# Edits to a minibinder against a HEPN AbiU2-like protein

A histidine, flanked by small and mostly nonpolar neighbours, marked the binding site on the HEPN AbiU2-like domain-containing protein from Sphingobacteriales bacterium 44-61. An 87-residue minibinder laid its third helix across this surface, with its first and second helices at the margins.

Target sequence: MKPANQEEKMLYARMGEAICKIQVLEQALSHCLTVKLNPDVDERDANVFLSRQQSLTFGMVVKLAAKEGAYSDKIQKALEELLAERNWLVHHAMLDSQQGNSIVVTEPILQRIKSIASKAEKFQLILEWDLVEFAQSKGRNISKMIEVLKREKGEKSVEFQWLFS

Starting binder: VSEEKREAFDKFLDDLKKAAKENIKEAKEKVGKSKEGKEKVRKKINFLYDVLSFVDILKELNASGDGEVADILARKLRVALLFEILV

Here is the predicted structure of the unmutated complex.
């Protein structure tokens, strides 16, 4: 099959990367939310809750997080903004790249897709760190995982400042 | 993928493996007193051994030039590891 030219192949690759990173973030949100909403539930009940969360759309899970007040206002607002970007990626990015019968990939569209991928990756780390802080507030010993997250946070320069710019 | 990025990712995978190994040790030392607690610890240890095996697969992917796929999978694994440690 040879319908895709090089511009189309680049668009597909960038969209694929962003979609994959969003899906990992969606799983991360479901896992983190399950722990935060079920801090004293045994593994059996937590897995049932997690299974239900994984059947929901990203939008539904973000709404559940808001309803339960699981996150700070700043984190919740950033989740809702990223949800809007994910919806654009899934529903509109290809349409916005169409000019007549061909795909024309503009620099703004490419940068938006790359930004979504970057934000999804960085926001996953923010959710994981939030979960670590939650676990510490409940007296859980997770020192080994803190080392893993600290190394990546330093390497990626992941901070809350992108949430407030 | 640059050599520097491949080496940094390999270090990240080593850290995941180290975290899993240390949590196996802790889980074995903190054997639950109830039947339910013992079964929960056993399942956690089994998952942690699976993490070690999966990390080895990811290191192989990184070495063969599939580091971007391995990175995505490693980030999924990290979340699952964190969840299992806490649950």
């Amino acid at each position: 099959m040879k319908p895709a030219n090089q511009e189309e192949k680049m668009l597909y690759a960038r969209m694929g990367e962003a979609i994959c990173k969003i899906q990992v973030l969606e799983q991360a949100l479901s896992h983190c939310l399950t722990v935060k909403l079920n801090p004293d539930v045994d593994e059996r009940d937590a897995n049932v809750f997690l299974s239900r969360q994984q059947s929901l759309t990203f939008g539904m899970v973000v709404k559940l997080a808001a309803k339960e007040g699981a996150y700070s206002d700043k984190i919740q607002k950033a989740l809702e903004e990223l949800l809007a970007e994910r919806n654009w990626l899934v529903h509109h990015a290809m349409l916005d790249s169409q000019q007549g019968n061909s795909i024309v990939v503009t620099e703004p569209i490419l940068q938006r897709i790359k930004s979504i991928a970057s934000k999804a990756e960085k926001f996953q780390l923010i959710l994981e760190w939030d979960l670590v802080e939650f676990a510490q507030s409940k007296g859980r010993n997770i020192s080994k995982m803190i080392e893993v997250l600290k190394r990546e946070k330093g390497e990626k320069s992941v901070e809350f400042q992108w949430l407030f710019s | 993928v640059s050599e520097e990025k491949r080496e940094a990712f390999d270090k990240f995978l080593d850290d995941l493996k180290k975290a899993a190994k240390e949590n196996i040790k802790e889980a074995k030392e903190k054997v639950g007193k109830s039947k339910e607690g013992k079964e929960k610890v056993r399942k956690k240890i089994n998952f942690l051994y699976d993490v070690l095996s999966f990390v080895d697969i990811l290191k192989e992917l990184n070495a063969s030039g599939d580091g971007e796929v391995a990175d995505i999978l490693a980030r999924k694994l990290r979340v699952a590891l964190l969840f299992e440690i806490l649950v």

All structures and binding effects were computed, not measured, and may be mistaken. Each mutant was made from the current lead, initially the starting binder, and compared with it.

## E84R+L86E

Binder Glu84 lay near the like-charged target Glu43, while binder Leu86 touched target Val35, Leu131, Ala135 and Ile142 and made a backbone hydrogen bond with Arg140. Predicted binding of E84R+L86E showed a large loss against the current lead. The mutant could not be placed reliably. A carboxylate among nonpolar side chains was a plausible cause, although the edits were not separated.

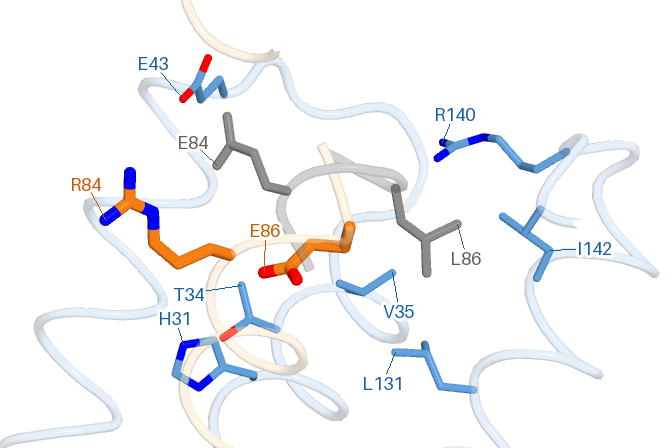
L86E and E84R, overlaid on the earlier pose near target Val35, Glu43 and Leu131, with old side chains gray, new ones orange and target residues blue. The close-ups each come from a single predicted structure, whose polar contacts are dashed; the discussion ignores those that don't recur across predictions.

## F83L

Binder Phe83 rested against target His31, Thr34, Val35 and Leu50. F83L was predicted to bind far more loosely than the current lead. No dependable binding mode emerged, suggesting that leucine could not replace the broad, flat ring.

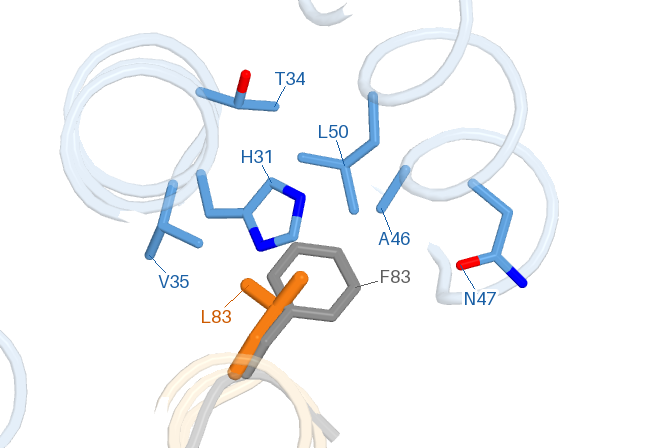
F83L beside target His31, Thr34, Val35 and Leu50.

## V79T+E84R

Binder Val79 touched target Ala28, His31, Gln124 and Glu128, and binder Glu84 faced target Glu43. Once V79T+E84R was in the sequence, predicted affinity was higher, and this mutant became the current lead.

Thr79, shaped much like valine, stayed against target Ala28 and His31 while hydrogen bonding to Gln124 and Glu128. Binder Arg84 formed a salt bridge with target Glu43 and a hydrogen bond with Asn47. Either edit could have helped, and Arg84's presence here cast suspicion on L86E for the earlier loss.

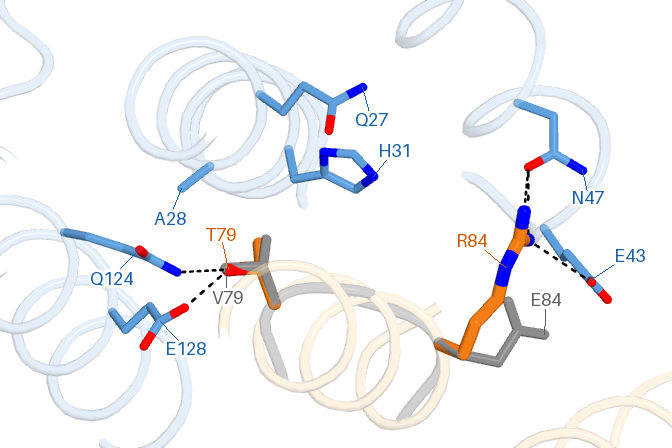
V79T and E84R with target His31, Glu43, Asn47, Gln124 and Glu128.

## F12W+K18S

In the binder's first helix, Phe12 touched target Val148, and Lys18 had no lasting partner. With F12W+K18S in place, predicted binding fell. Trp12 reached target Val148, Leu149 and Lys153 and hydrogen bonded to the target backbone, while Ser18 made no lasting contact. However, binder Arg78 lost its salt bridge to target Glu152, and binder Leu82 left target Leu131 and Val132. Peripheral gains may have cost central contacts.

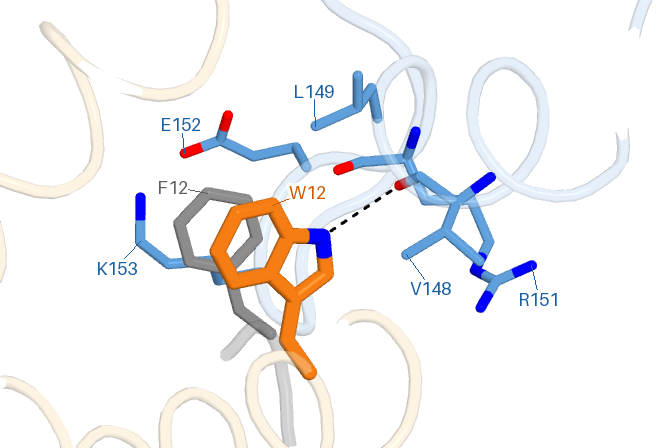
F12W near target Val148, Leu149, Arg151 and Lys153.

## F83N

In the current lead, binder Phe83 touched target His31, Thr34, Val35, Ala46 and Leu50. Carrying F83N, the binder was predicted to be far weaker. Its position became uncertain, probably because a small amide could not cover this largely nonpolar patch.

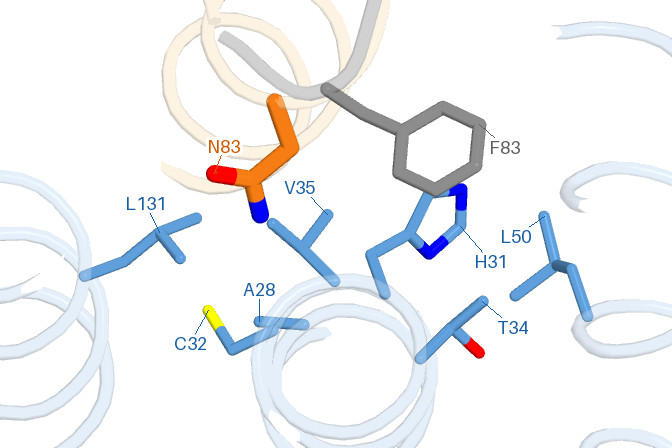
F83N, overlaid on the earlier pose near target His31, Val35 and Leu50.

## I85L

Binder Ile85, in the third helix, leaned on target Met145. The I85L mutant's affinity was estimated to be far below that of the current lead. Leu85 touched target Lys144 as well as Met145, but first-helix contacts rearranged, and binder Asp15 lost its salt bridge to target Arg151. Moving the side chain's branch point may have unsettled that helix.

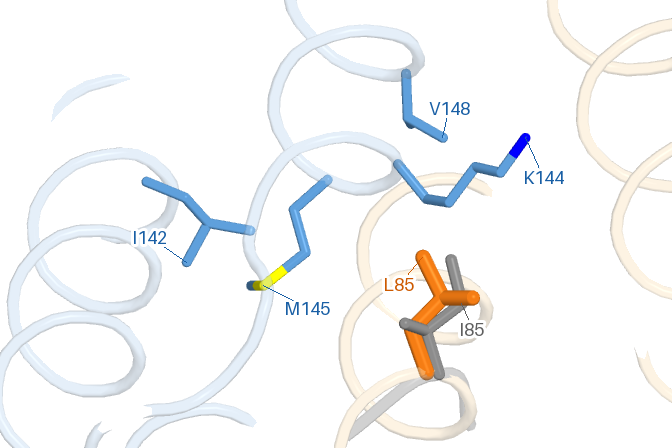
I85L beside target Lys144, Met145 and Val148.

## L16F+A19L

Binder Leu16 touched target Val148, and binder Ala19 touched target Lys144. For L16F+A19L, the computed result was a large loss relative to the current lead. Both larger residues kept those partners, but binder Ile85 left target Met145. Crowding was possible, though the contacts did not explain so large a drop.

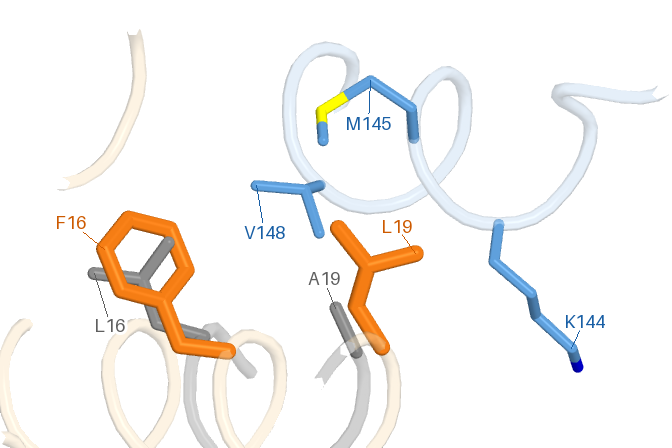
A19L and L16F facing target Lys144, Met145 and Val148.

## A19W+L86F

Binder Ala19 met target Lys144, and binder Leu86 sat among target Val35, Leu131 and Ala135. A19W+L86F was expected to bind much more loosely than the current lead. The binder shifted: Trp19 touched target Val148, while Phe86 left target Leu131 and reached Pro39 and Phe134. Binder Asp15 lost its bridge to target Arg151. One or both rings probably exceeded the available space.

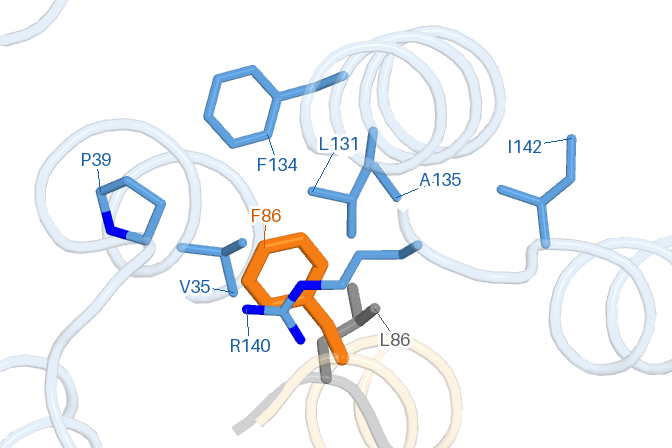
L86F among target Val35, Pro39, Leu131, Phe134 and Ala135.

## K43R

Binder Lys43, in the second helix, had no persistent target contact. Once K43R was introduced, predicted affinity was higher, and the edit was carried forward. Arg43 formed a salt bridge with target Glu43, despite nearing target Arg44, and binder Arg78 gained contact with target Leu125. Arginine's longer reach probably let the same charge find a partner.

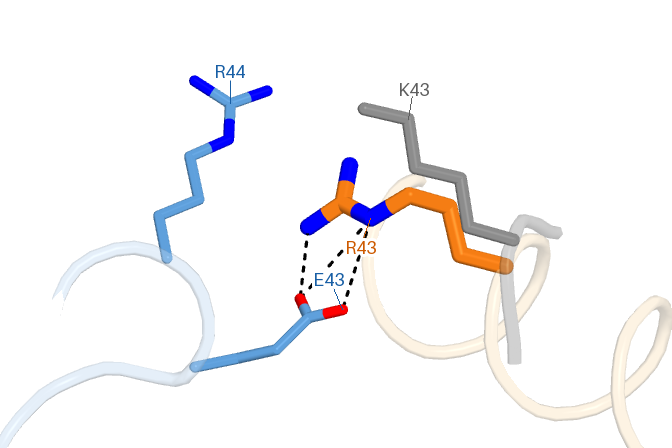
Binder K43R near target Glu43 and Arg44.

## N23R+F83L

Binder Asn23 had no regular target partner, whereas binder Phe83 covered the patch around target His31. With N23R+F83L in place, predicted binding fell steeply. The complex could not be modelled reliably. Since F83L alone had behaved likewise, losing the ring seemed explanation enough.

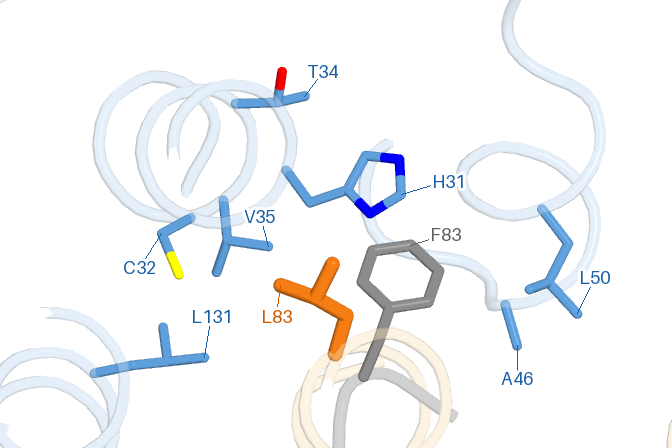
F83L near target His31, Val35, Ala46 and Leu50.

## K11R+A19V

Binder Lys11 lay near the like-charged target Arg151, and binder Ala19 touched target Lys144. Carrying K11R+A19V, the binder was predicted to be stronger, and it became the current lead.

Arg11 only grazed target Arg151. Val19 touched target Lys144 and Met145, although binder Ile85 lost contact with the latter. Valine may have filled a space too tight for leucine or tryptophan, but none of these position 19 edits was tested alone.

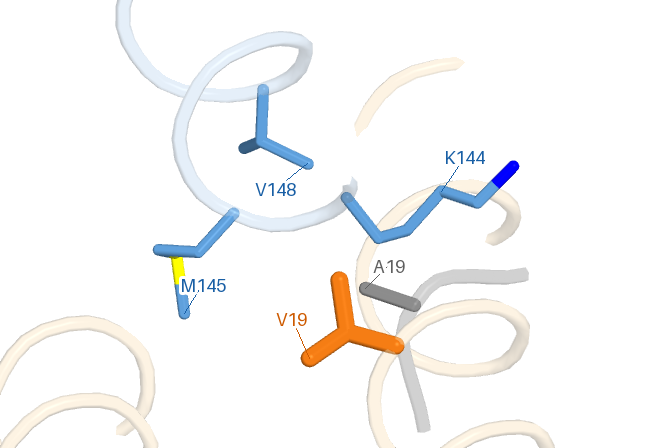
A19V against target Lys144 and Met145.

## F83Y

Binder Phe83 still spanned target His31, Thr34, Val35, Ala46 and Leu50. The F83Y mutant's affinity was estimated to be close to that of the current lead, which was retained. Tyr83 kept most ring contacts and hydrogen bonded to target Asn47 and the backbone of Ala46 and Asn47. These bonds may merely have repaid the cost of taking a hydroxyl out of water.

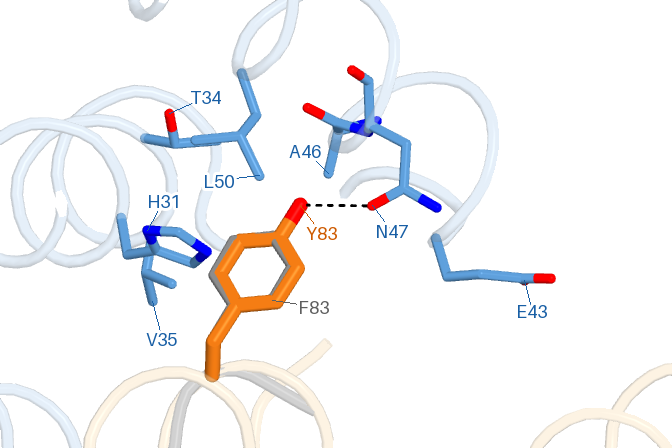
F83Y among target His31, Val35, Ala46, Asn47 and Leu50.

## K38R+F83Y

Binder Lys38, in the second helix, had no lasting target partner, and binder Phe83 lay against target His31 and its neighbours. Computed binding of K38R+F83Y showed parity with the current lead, and neither edit was kept. Arg38 also found no partner and Tyr83 repeated its hydrogen bonds, so K38R appeared neutral.

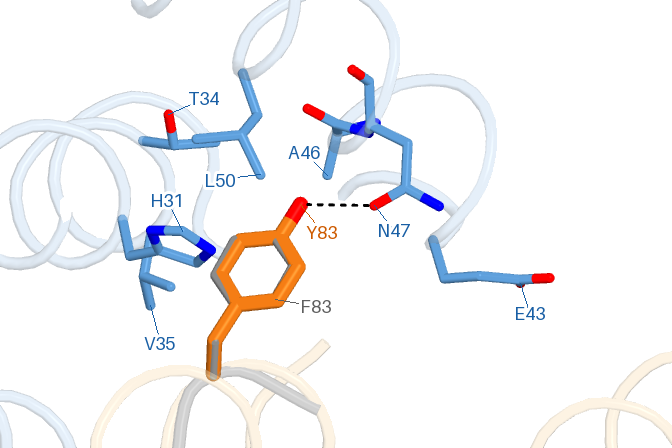
F83Y beside target His31, Thr34, Ala46 and Asn47.

## K40E+T79L

Binder Lys40 formed a salt bridge with target Asp42, and binder Thr79 hydrogen bonded to target Gln124 and Glu128. K40E+T79L was predicted to bind more loosely than the current lead. Glu40 lost the bridge and approached the like-charged target Glu43. Leu79 touched target Gln27, Ala28 and His31 but gave up the hydrogen bonds. Either change could have accounted for the decline.

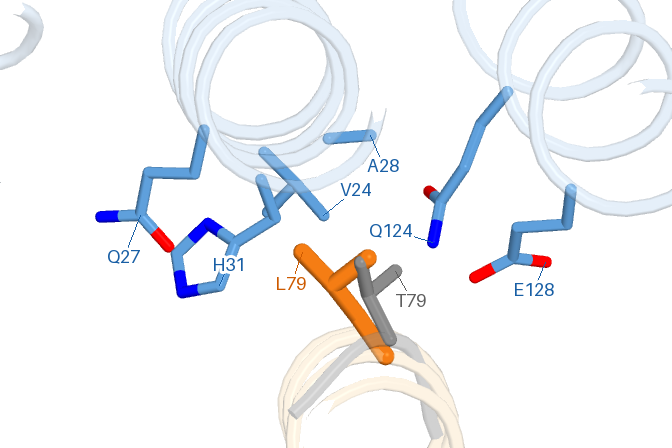
T79L near target Gln27, His31, Gln124 and Glu128.

## K76E+F83Y

Binder Lys76 touched target Val24, while binder Phe83 occupied the patch beside target His31. Once K76E+F83Y was in the sequence, predicted affinity was about unchanged, and the current lead stood. Glu76 still touched target Val24, and Tyr83 again hydrogen bonded to target Ala46 and Asn47. The Val24 contact apparently did not depend on charge.

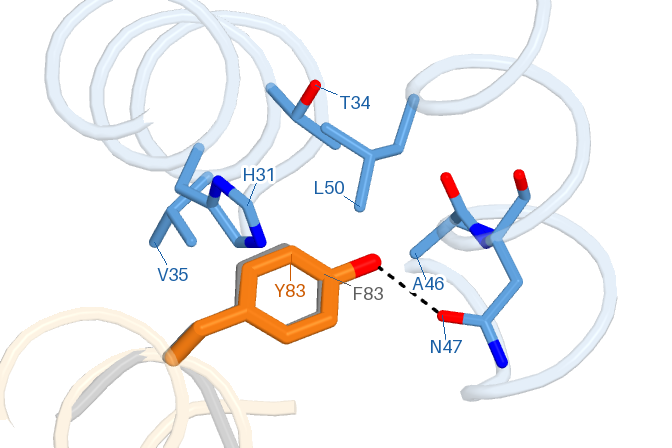
F83Y with target His31, Val35, Ala46 and Asn47.

## R11M

Binder Arg11 made only glancing contact with target Arg151. With R11M in place, predicted binding fell. Met11 had no lasting partner. Farther away, binder Leu86 left target Val35, and binder Arg84 lost close packing with target Glu43 while gaining a hydrogen bond to Asn47. Local contacts did not explain the loss.

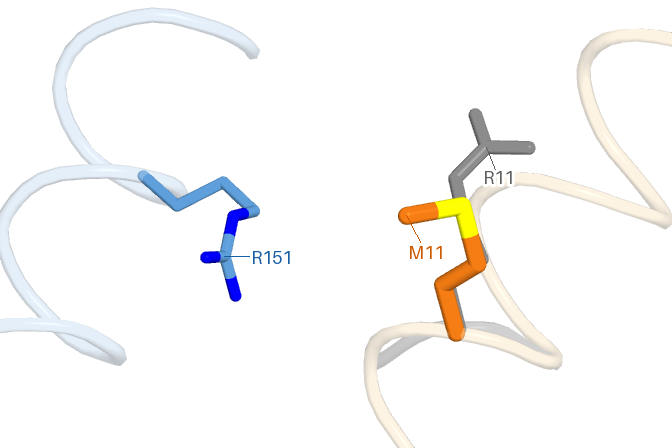
R11M near target Arg151.

## The resulting design

The best design combined K11R+A19V+K43R+V79T+E84R. It was predicted to bind far better than the starting binder, with a confidently modelled interface.

Final binder: VSEEKREAFDRFLDDLKKVAKENIKEAKEKVGKSKEGKEKVRRKINFLYDVLSFVDILKELNASGDGEVADILARKLRTALLFRILV

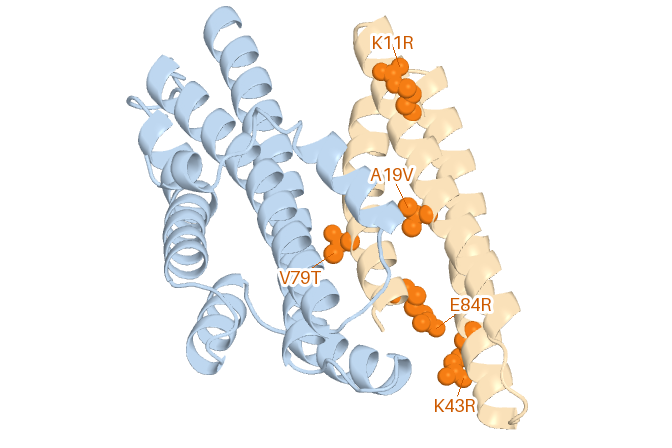
The final complex, with the target pale blue, the binder pale orange and side chains differing from the start as orange spheres.

## What the target favored

The predictions favored a third helix anchored by an aromatic ring at binder position 83, Phe or Tyr, against target His31, Val35 and Leu50. Binder Leu82 and Leu86 covered the nonpolar surface around target Leu131, and position 85 preferred isoleucine to leucine. Position 79 appeared to suit a small hydrogen-bonding residue facing target Gln124 and Glu128.

Around this core, the favored designs paired opposite charges. Binder Arg43 and Arg84 met target Glu43, binder Lys40 met target Asp42, and binder Arg78 met target Glu128 and Glu152. Binder Arg75 bridged to target Glu121, and binder Asp15 to target Arg151. In the first helix, the best design had a modest valine at position 19 and arginine at 11.

The predictions argued most clearly against leucine or asparagine at binder position 83 and leucine at 85, and also against methionine at 11. Paired edits cautioned less directly against acids at 40 or 86 and extra bulk at 12, 16, 79 or 86, or beyond valine at 19.